Scientist: A tyrosine sits on an exposed strand of our target, a molybdopterin biosynthesis protein, with a helix running alongside. That is the site for a 67-residue minibinder.

The target sequence: MATMPSIDEWLREAKQDPGFRNCGMYLVHNGTVRETPKAQARGIETDGVAADEKVGGMHFDYDEQRVQAAVEEARALPGIEYVRVWLNRGELELGDDIMLVLIGGDIRPRVIDALQSLVGTIKNECVSEVEKPA

The starting binder: GKEQIGRIYIEEEDRYYDVYYDAEEEYYYIYYVDSDGNNMYEVYVADSPAYAEQIAELKGVASEVFN

Backbone model:
Amino acid sequence: MATMPSIDEWLREAKQDPGFRNCGMYLVHNGTVRETPKAQARGIETDGVAADEKVGGMHFDYDEQRVQAAVEEARALPGIEYVRVWLNRGELELGDDIMLVLIGGDIRPRVIDALQSLVGTIKNECVSEVEKPA
Amino acid sequence: GKEQIGRIYIEEEDRYYDVYYDAEEEYYYIYYVDSDGNNMYEVYVADSPAYAEQIAELKGVASEVFN
């Protein structure tokens, strides 16, 4: 388990990147371990926590090469100038940070679309997670 | 640091969002929690010449209320 990077430091570093001049907006996404199971929130089957149970924690891991590939795909999207991802791993507890994503780009619709695509790819293709009961 | 300077009313959602300004970094930002429970920050570049039109458009769709 690792400590999430500072959002303020990431934004300051993004400002120093050459692509900053082309950015109108940055979007930050921070996912955390939450009490409501994903299955209950989204109607999806789980391997660990029944739909009506509270989540107390999770085991979380990811495929580093697949994450890097997803990041490179996001960087290639129209109008995207800056993409940065941090993922936690290991035994996480309620309230622990799982993910931090920063995307900078020219206009809001493109930045929003890129975040949704990147986070979706990460969750569906790059990570493994098993929720644990409280 | 970051100071609340007002609120934006988003008519489609019939709700207000608090707007913050970081004078040192010259960002406007809006913090919210999305429907999946993720913490979200929309950060708008105040002084980028390339995107001045985008900032003006954002301000044009929001109703600011200074409290």

How do they meet?

Colleague: Every structure and binding outcome here is computed rather than measured. The binder's fourth strand pairs with the target strand: binder Asn39, Tyr41 and Val43 make backbone hydrogen bonds to target Asn30, Val28 and that tyrosine, Tyr26. Each candidate is compared with the parent sequence, meaning the best design so far.

Scientist: Is the effect of E25R+Y41M+Y44M on affinity positive, negative, or null?

Colleague: Strongly negative, by prediction. In the parent, binder Glu25 touches target Arg12 and Lys15, Tyr41 covers target Ile7 and Val28, and Tyr44 rests on target Met25. An arginine might be repelled by that positive patch, but the candidate has no reliable placement to inspect.

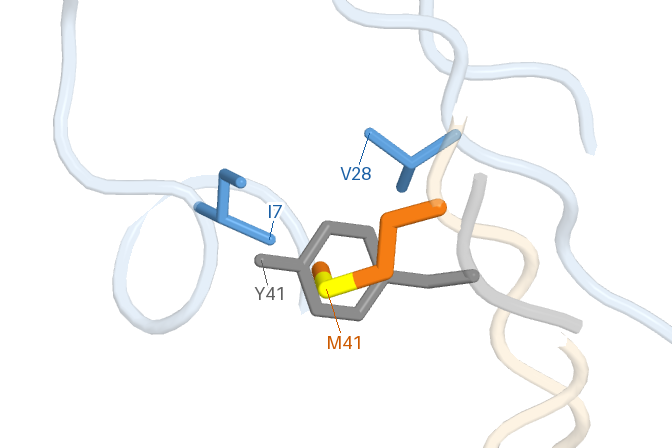
Y41M beside target Ile7 and Val28, with the old side chain gray, the new one orange and the target blue. Each close-up shows one of several predicted models, with close polar atoms joined by dashes; some don't hold up in repeat predictions, and the text doesn't count them.

Scientist: What happens to binding if we go with N39S+Y41H+Y51Q?

Colleague: Predicted binding gets much weaker, with no clear bound arrangement. Shorter side chains may cost Asn39's hydrogen bond to target Asn30, Tyr41's packing, and the contact of helical Tyr51 with target Cys23 and Gly24.

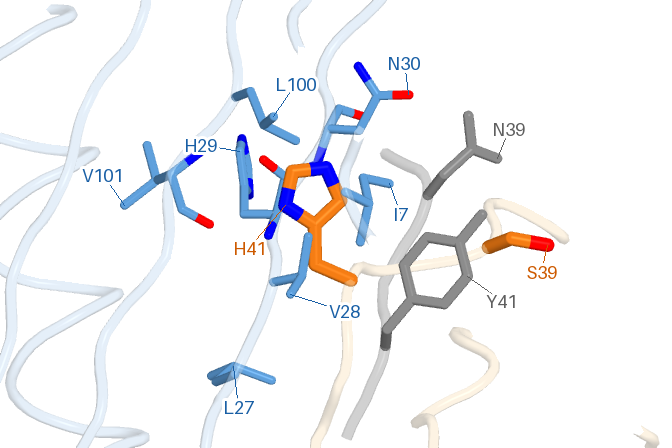
Y41H+N39S overlaid on the parent's pose, near target Ile7, Val28 and Asn30.

Scientist: Assuming E42D+Y44R+Q54R were built, would it beat the parent sequence?

Colleague: Probably not; it is predicted to fall far short, and its position is uncertain. Binder Glu42 forms a salt bridge with target Arg108. Aspartate has less reach, and two added arginines may be unwelcome near that positive charge.

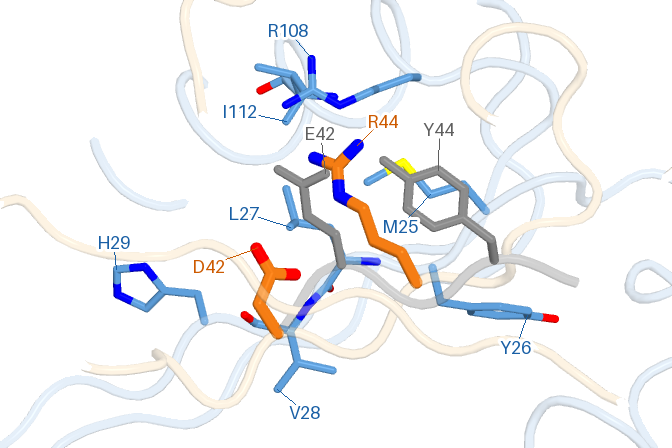
E42D+Y44R overlaid on the parent's pose, near target Met25 and Arg108.

Scientist: I'm curious whether E42M+V43L+Y44N leaves the target bound more firmly.

Colleague: No, far less firmly in the model, with no settled pose. Methionine cannot keep the salt bridge, asparagine offers target Met25 little hydrophobic surface, and leucine reshapes Val43's contact with target Leu11 and Tyr26. Any of these could matter.

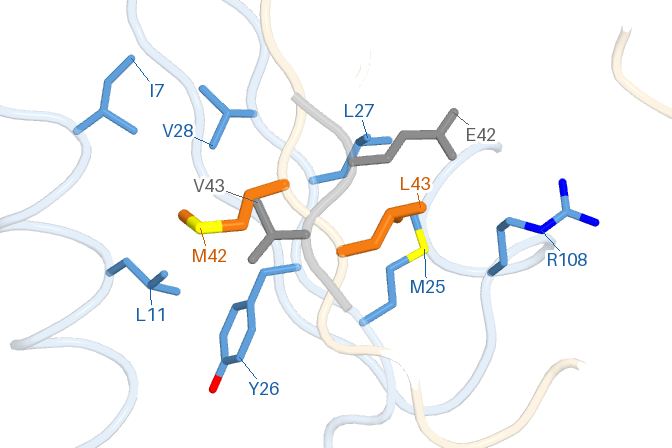
E42M+V43L with target Leu11, Met25, Tyr26 and Arg108.

Scientist: Assess whether N38Q+Y41F+Y51W damages binding.

Colleague: It does; predicted binding suffers badly. Binder Asn38 lies against target His29, and both tyrosines make packing contacts. These are conservative swaps, and without a trustworthy pose the contacts don't explain the drop.

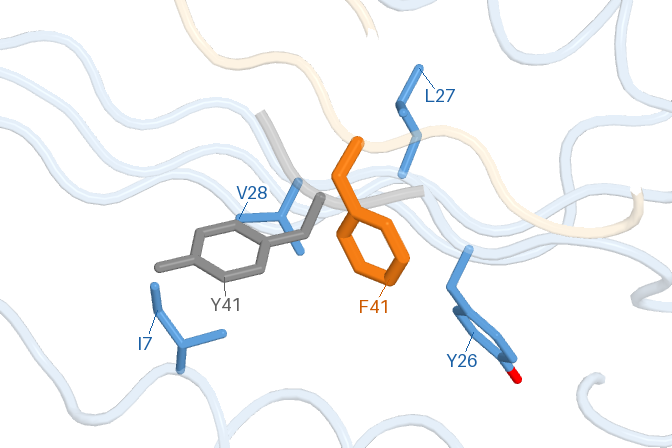
Y41F with target Ile7 and Val28.

Scientist: Is the effect of Y41I+V43I+Q54R positive, negative, or null?

Colleague: Negative, by a wide computed margin. Isoleucine generally suits strands, and binder Gln54, in the helix, only grazes target Gly24. The candidate finds no dependable placement, so the cause stays open.

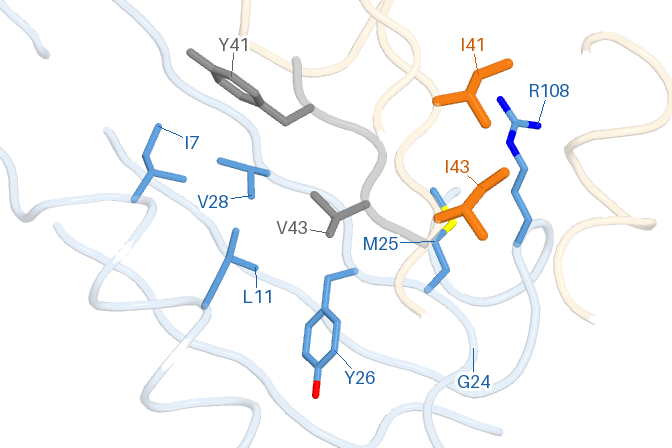
Y41I+V43I overlaid on the parent's pose, near target Ile7, Leu11, Tyr26 and Val28.

Scientist: What happens with Y27L+N39L+Y41I?

Colleague: Modelled binding gets far weaker, and the complex is unresolved. Binder Tyr27, on the third strand, leans on target Leu11. Losing that ring may hurt, as may putting a side chain that cannot hydrogen-bond opposite target Asn30.

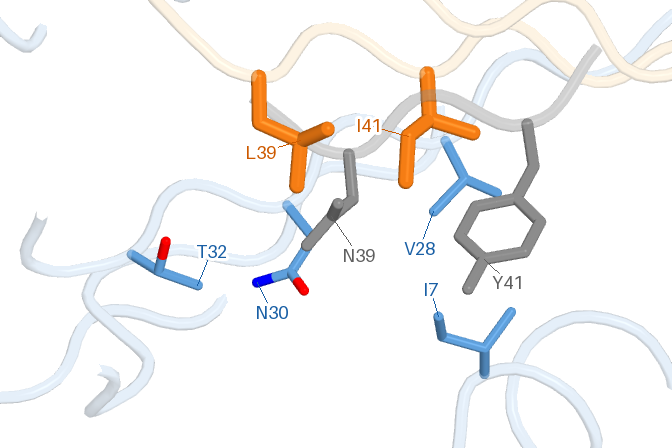
N39L+Y41I overlaid on the parent's pose, near target Ile7, Val28 and Asn30.

Scientist: If D36R+N39Q+S48Y were built, would it beat the parent?

Colleague: Probably not; it is expected to trail badly, with no clear docking position. Binder Asp36 has a backbone hydrogen bond with target Arg34, so arginine there could bring like charges together. Tyrosine might also crowd target Phe20 and Cys23, which binder Ser48 just brushes.

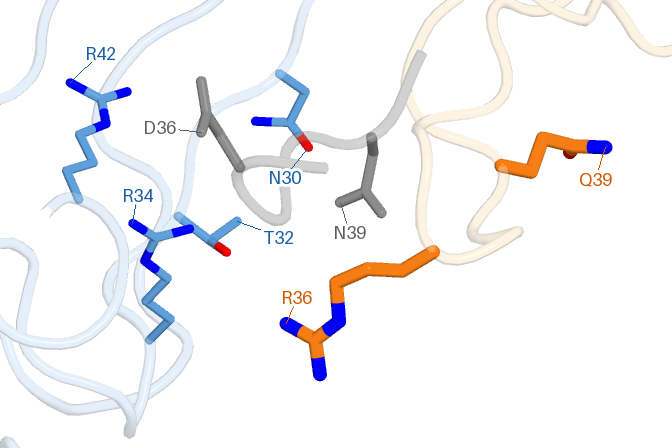
D36R+N39Q overlaid on the parent's pose, near target Asn30 and Arg34.

Scientist: Does E24M+Y41F+E42D leave the target bound more firmly?

Colleague: No, much less firmly, as predicted from an uncertain complex. Binder Glu24 has no lasting target contact, so suspicion falls on the lost hydroxyl at position 41 or the shorter reach toward target Arg108.

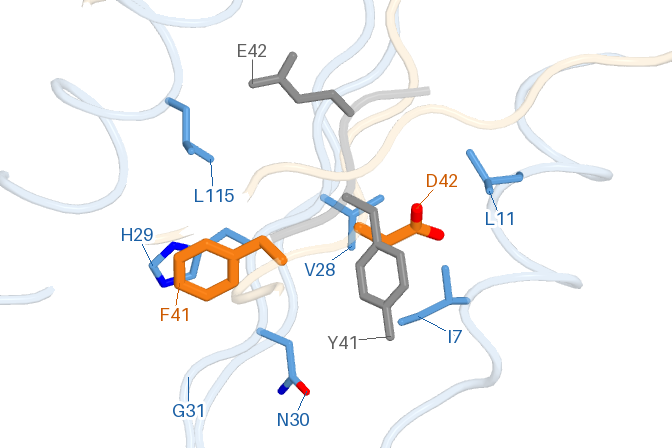
Y41F+E42D overlaid on the parent's pose, near target Ile7, Val28 and His29.

Scientist: Assess whether Y41I+V43I+V45P damages binding.

Colleague: It doesn't; predicted binding improves greatly, and this becomes the parent sequence. Both isoleucines keep their backbone hydrogen bonds, with Ile41 against target Ile7 and Val28, and Ile43 against target Leu11 and Tyr26. Pro45 gives up valine's packing on target Phe20 and Tyr26. Binder Tyr27 moves from target Leu11 to Lys15, which also gains a hydrogen bond from binder Tyr29.

The same isoleucines fare poorly alongside Q54R, so either the proline helps, perhaps by shaping the strand's end, or that arginine hurts, or both.

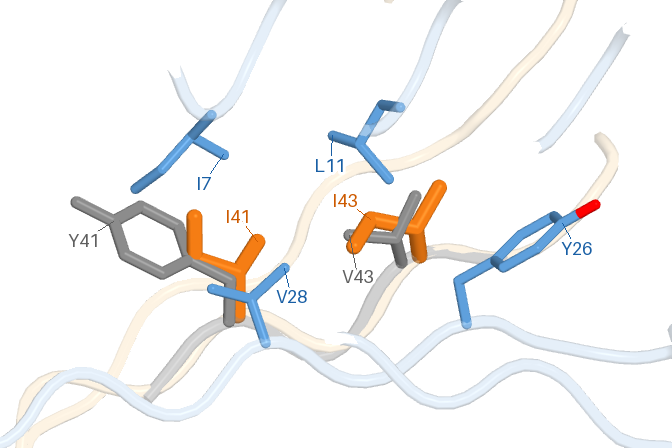
Y41I+V43I with target Ile7, Leu11, Tyr26 and Val28.

Scientist: Is the effect of E25D+Y44D+P45A positive, negative, or null?

Colleague: Sharply negative in the prediction. Asp25 keeps the parent's salt bridge to target Lys15, and Ala45 gains a backbone hydrogen bond with target Gly24. But Asp44 loses tyrosine's packing on target Met25 and its hydrogen bond to Arg108, and the binder shifts. The missing ring plausibly outweighs the new bond.

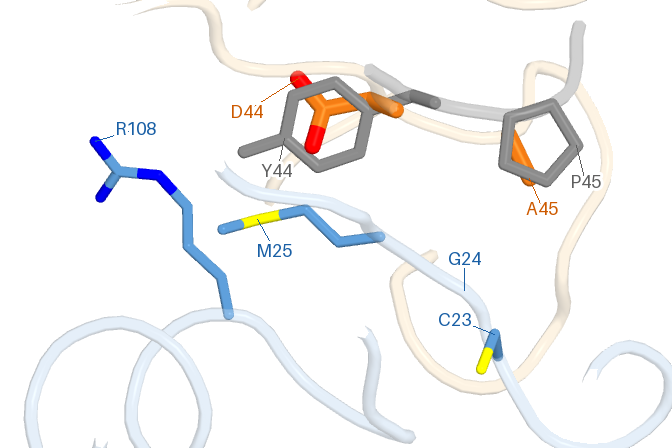
Y44D+P45A with target Gly24, Met25 and Arg108.

Scientist: What happens if we go with E13I+Y27F+N67Q?

Colleague: Nothing really; predicted binding is roughly unchanged, and the parent stays. Phe27 adds contact with target Phe20, while Ile13 forfeits a salt bridge to target Arg108, and hydrogen bonds to target Lys15 and Asn30 disappear. Gains and losses may cancel. Binder position 67 makes no steady contact either way.

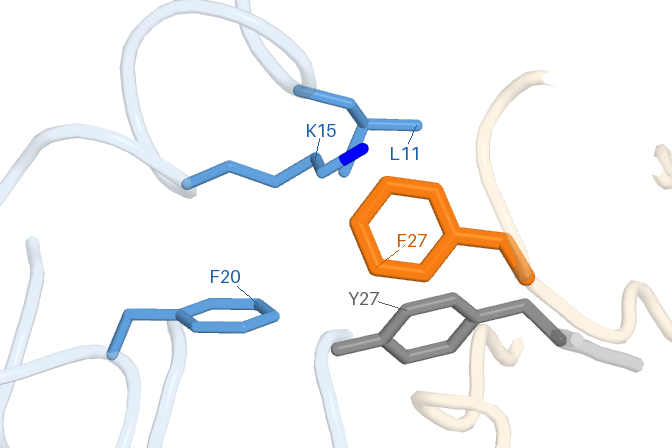
Y27F with target Leu11, Lys15 and Phe20.

Scientist: Would E13I+Y27F+G60E, if built, beat the parent?

Colleague: Probably not; they're predicted to be even, so it isn't carried forward. Here Phe27 reaches target Leu11 as well as Lys15 and Phe20, but the same salt bridge and hydrogen bonds are lost. Glu60, in the binder's helix, adds no lasting contact.

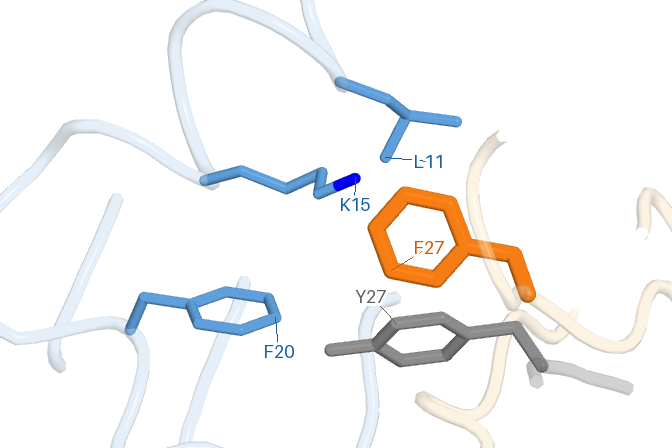
Y27F among target Leu11, Lys15 and Phe20.

Scientist: I wonder whether N38S+M40F+E42F holds the target more firmly.

Colleague: No, far less firmly in the model. Phe40 keeps methionine's contacts with target Leu27 and His29 and adds Leu115, while Phe42 gains target Leu27 and Ile112. Yet Glu42's salt bridge is gone, Ser38 hardly reaches target His29, and binder Asn39 loosens from target Asn30. Extra hydrophobic contact apparently cannot make up for those losses.

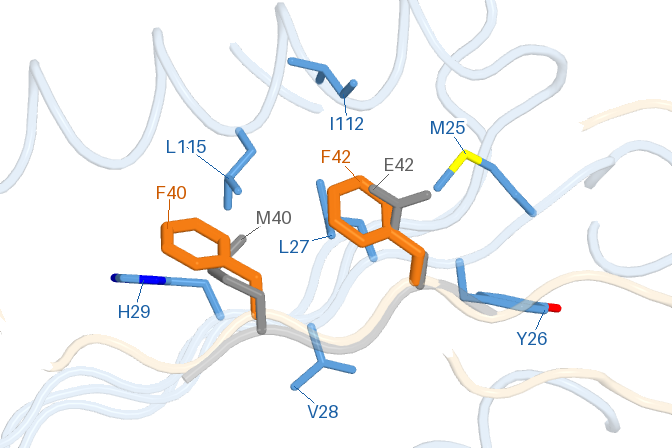
M40F+E42F with target Leu27, His29, Ile112 and Leu115.

Scientist: Assess whether K2Q+E25Y+Y27F damages binding.

Colleague: It doesn't; computed binding improves greatly, and all three mutations enter the parent sequence. In its loop, Tyr25 trades a salt bridge with target Lys15 for a backbone hydrogen bond, and both lies against and hydrogen-bonds to target Arg12. Phe27 nestles among target Leu11, Lys15 and Phe20. Binder Tyr29, Pro45 and Ser48 gain contacts with target Leu11, Phe20 and Gly24 respectively, although Gln2 drops a salt bridge to target Asp8.

The other Y27F candidates only draw level, which suggests Tyr25 matters, since a ring can pack well along arginine. No candidate separates it from K2Q, though.

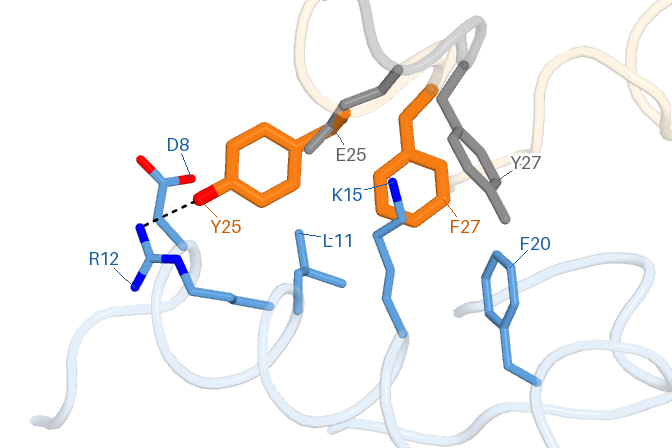
E25Y+Y27F with target Leu11, Arg12, Lys15 and Phe20.

Scientist: Is the effect of D36L+Y44I+P45D positive, negative, or null?

Colleague: Heavily negative, by prediction, with no credible pose. Aspartate puts a charge where Pro45 meets target Phe20, isoleucine removes the ring over target Met25, and leucine removes an acid near target Arg34. Each is a plausible cost.

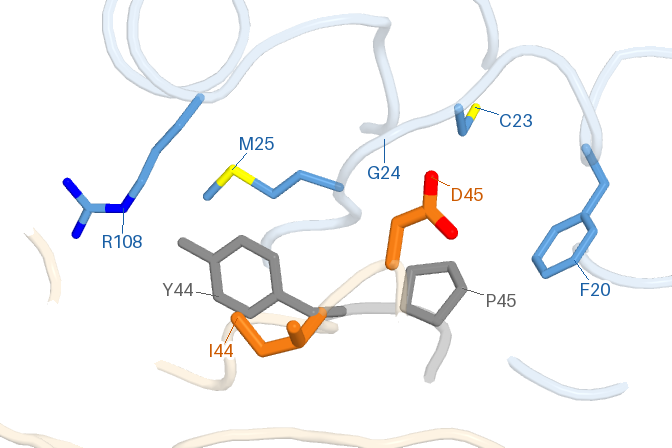
Y44I+P45D with target Phe20 and Met25.

Scientist: What happens with G37Y+E42F+S48H?

Colleague: Expected binding gets much weaker, and the binder can't be placed reliably. Again the salt bridge to target Arg108 is impossible. Histidine may not fit where Ser48 bonds to the backbone of target Gly24, and tyrosine adds bulk near target Arg34.

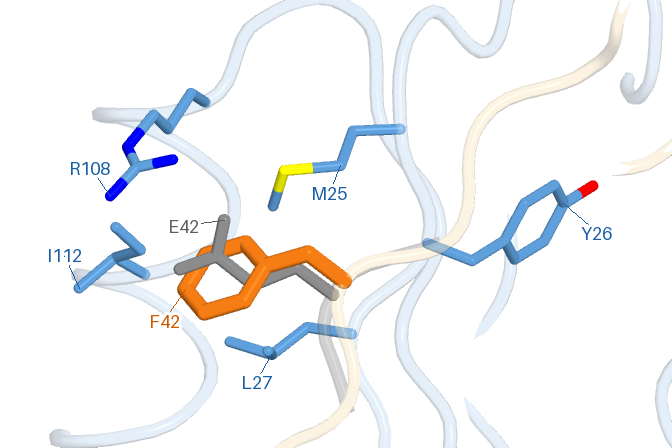
E42F with target Met25, Arg108 and Ile112.

Scientist: Assuming I41F+P45L+Q54W were built, would it beat the parent?

Colleague: Probably not; it is predicted to fall well short. Phe41 still meets target Val28, and Leu45 target Phe20, but Trp54 loses glutamine's contact with target Arg108. Binder Phe27 leaves target Lys15 and Phe20, Tyr29 leaves target Leu11, and binder Asp22 approaches the like-charged target Asp8. The larger side chains may disturb the fit against the helix.

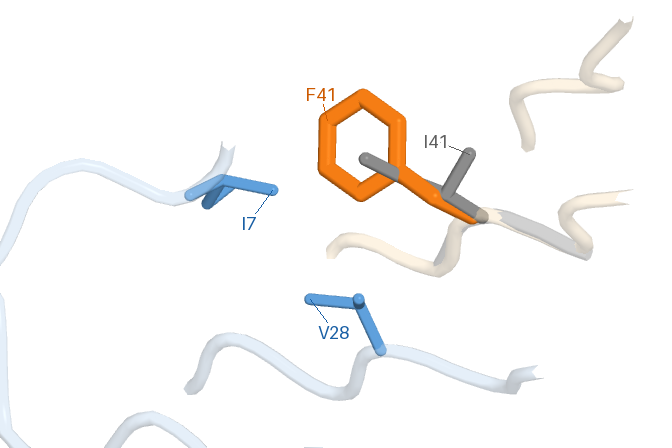
I41F with target Ile7 and Val28.

Scientist: Does D36G+M40R+E42D leave the target bound more firmly?

Colleague: No, much less firmly in the prediction, with no well-defined complex. Arginine brings a charge to where Met40 covers target Leu27 and His29, aspartate may not reach target Arg108, and glycine may loosen the loop beside target Arg34.

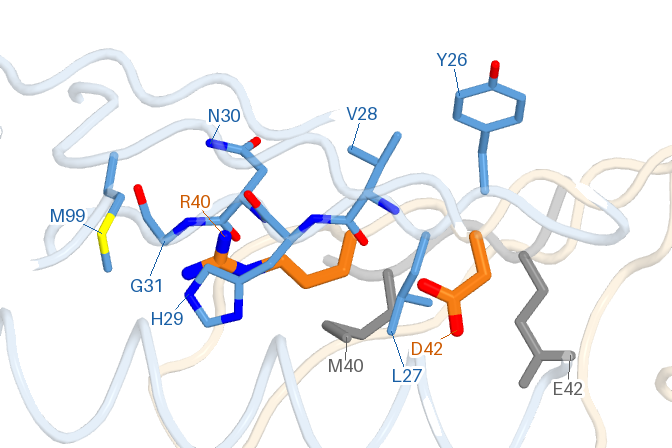
M40R+E42D overlaid on the parent's pose, near target Leu27 and His29.

Scientist: Which design ranks best overall?

Colleague: The one carrying K2Q+E25Y+Y27F+Y41I+V43I+V45P. It is predicted to bind far better than the start, with a confidently modelled interface.

Its sequence: GQEQIGRIYIEEEDRYYDVYYDAEYEFYYIYYVDSDGNNMIEIYPADSPAYAEQIAELKGVASEVFN

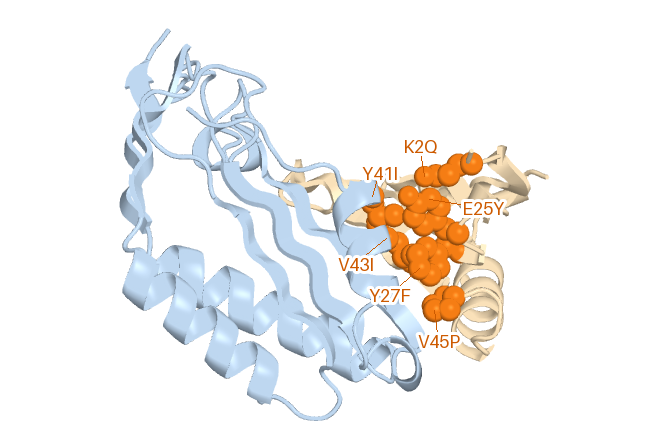
The whole final complex, with the target pale blue, the binder pale orange and side chains that differ from the start as orange spheres.

Scientist: So what does this target want from a binder?

Colleague: The predictions favor a strand paired with target Tyr26, Val28 and Asn30. On one face, they favor branched hydrophobic Ile41 and Ile43 together with Pro45, and nearby aromatics at binder positions 25, 27 and 29 covering target Leu11, Arg12, Lys15 and Phe20. On the other face, they favor Met40 over target Leu27 and His29, Tyr44 on target Met25, and Glu42 reaching target Arg108.

They disfavor candidates that shorten or neutralize Glu42, remove the ring at 44, put charge at 40 or 45, or add bulk at 48. Because the mutations come in groups, these preferences are firmer for the combinations than for any single residue.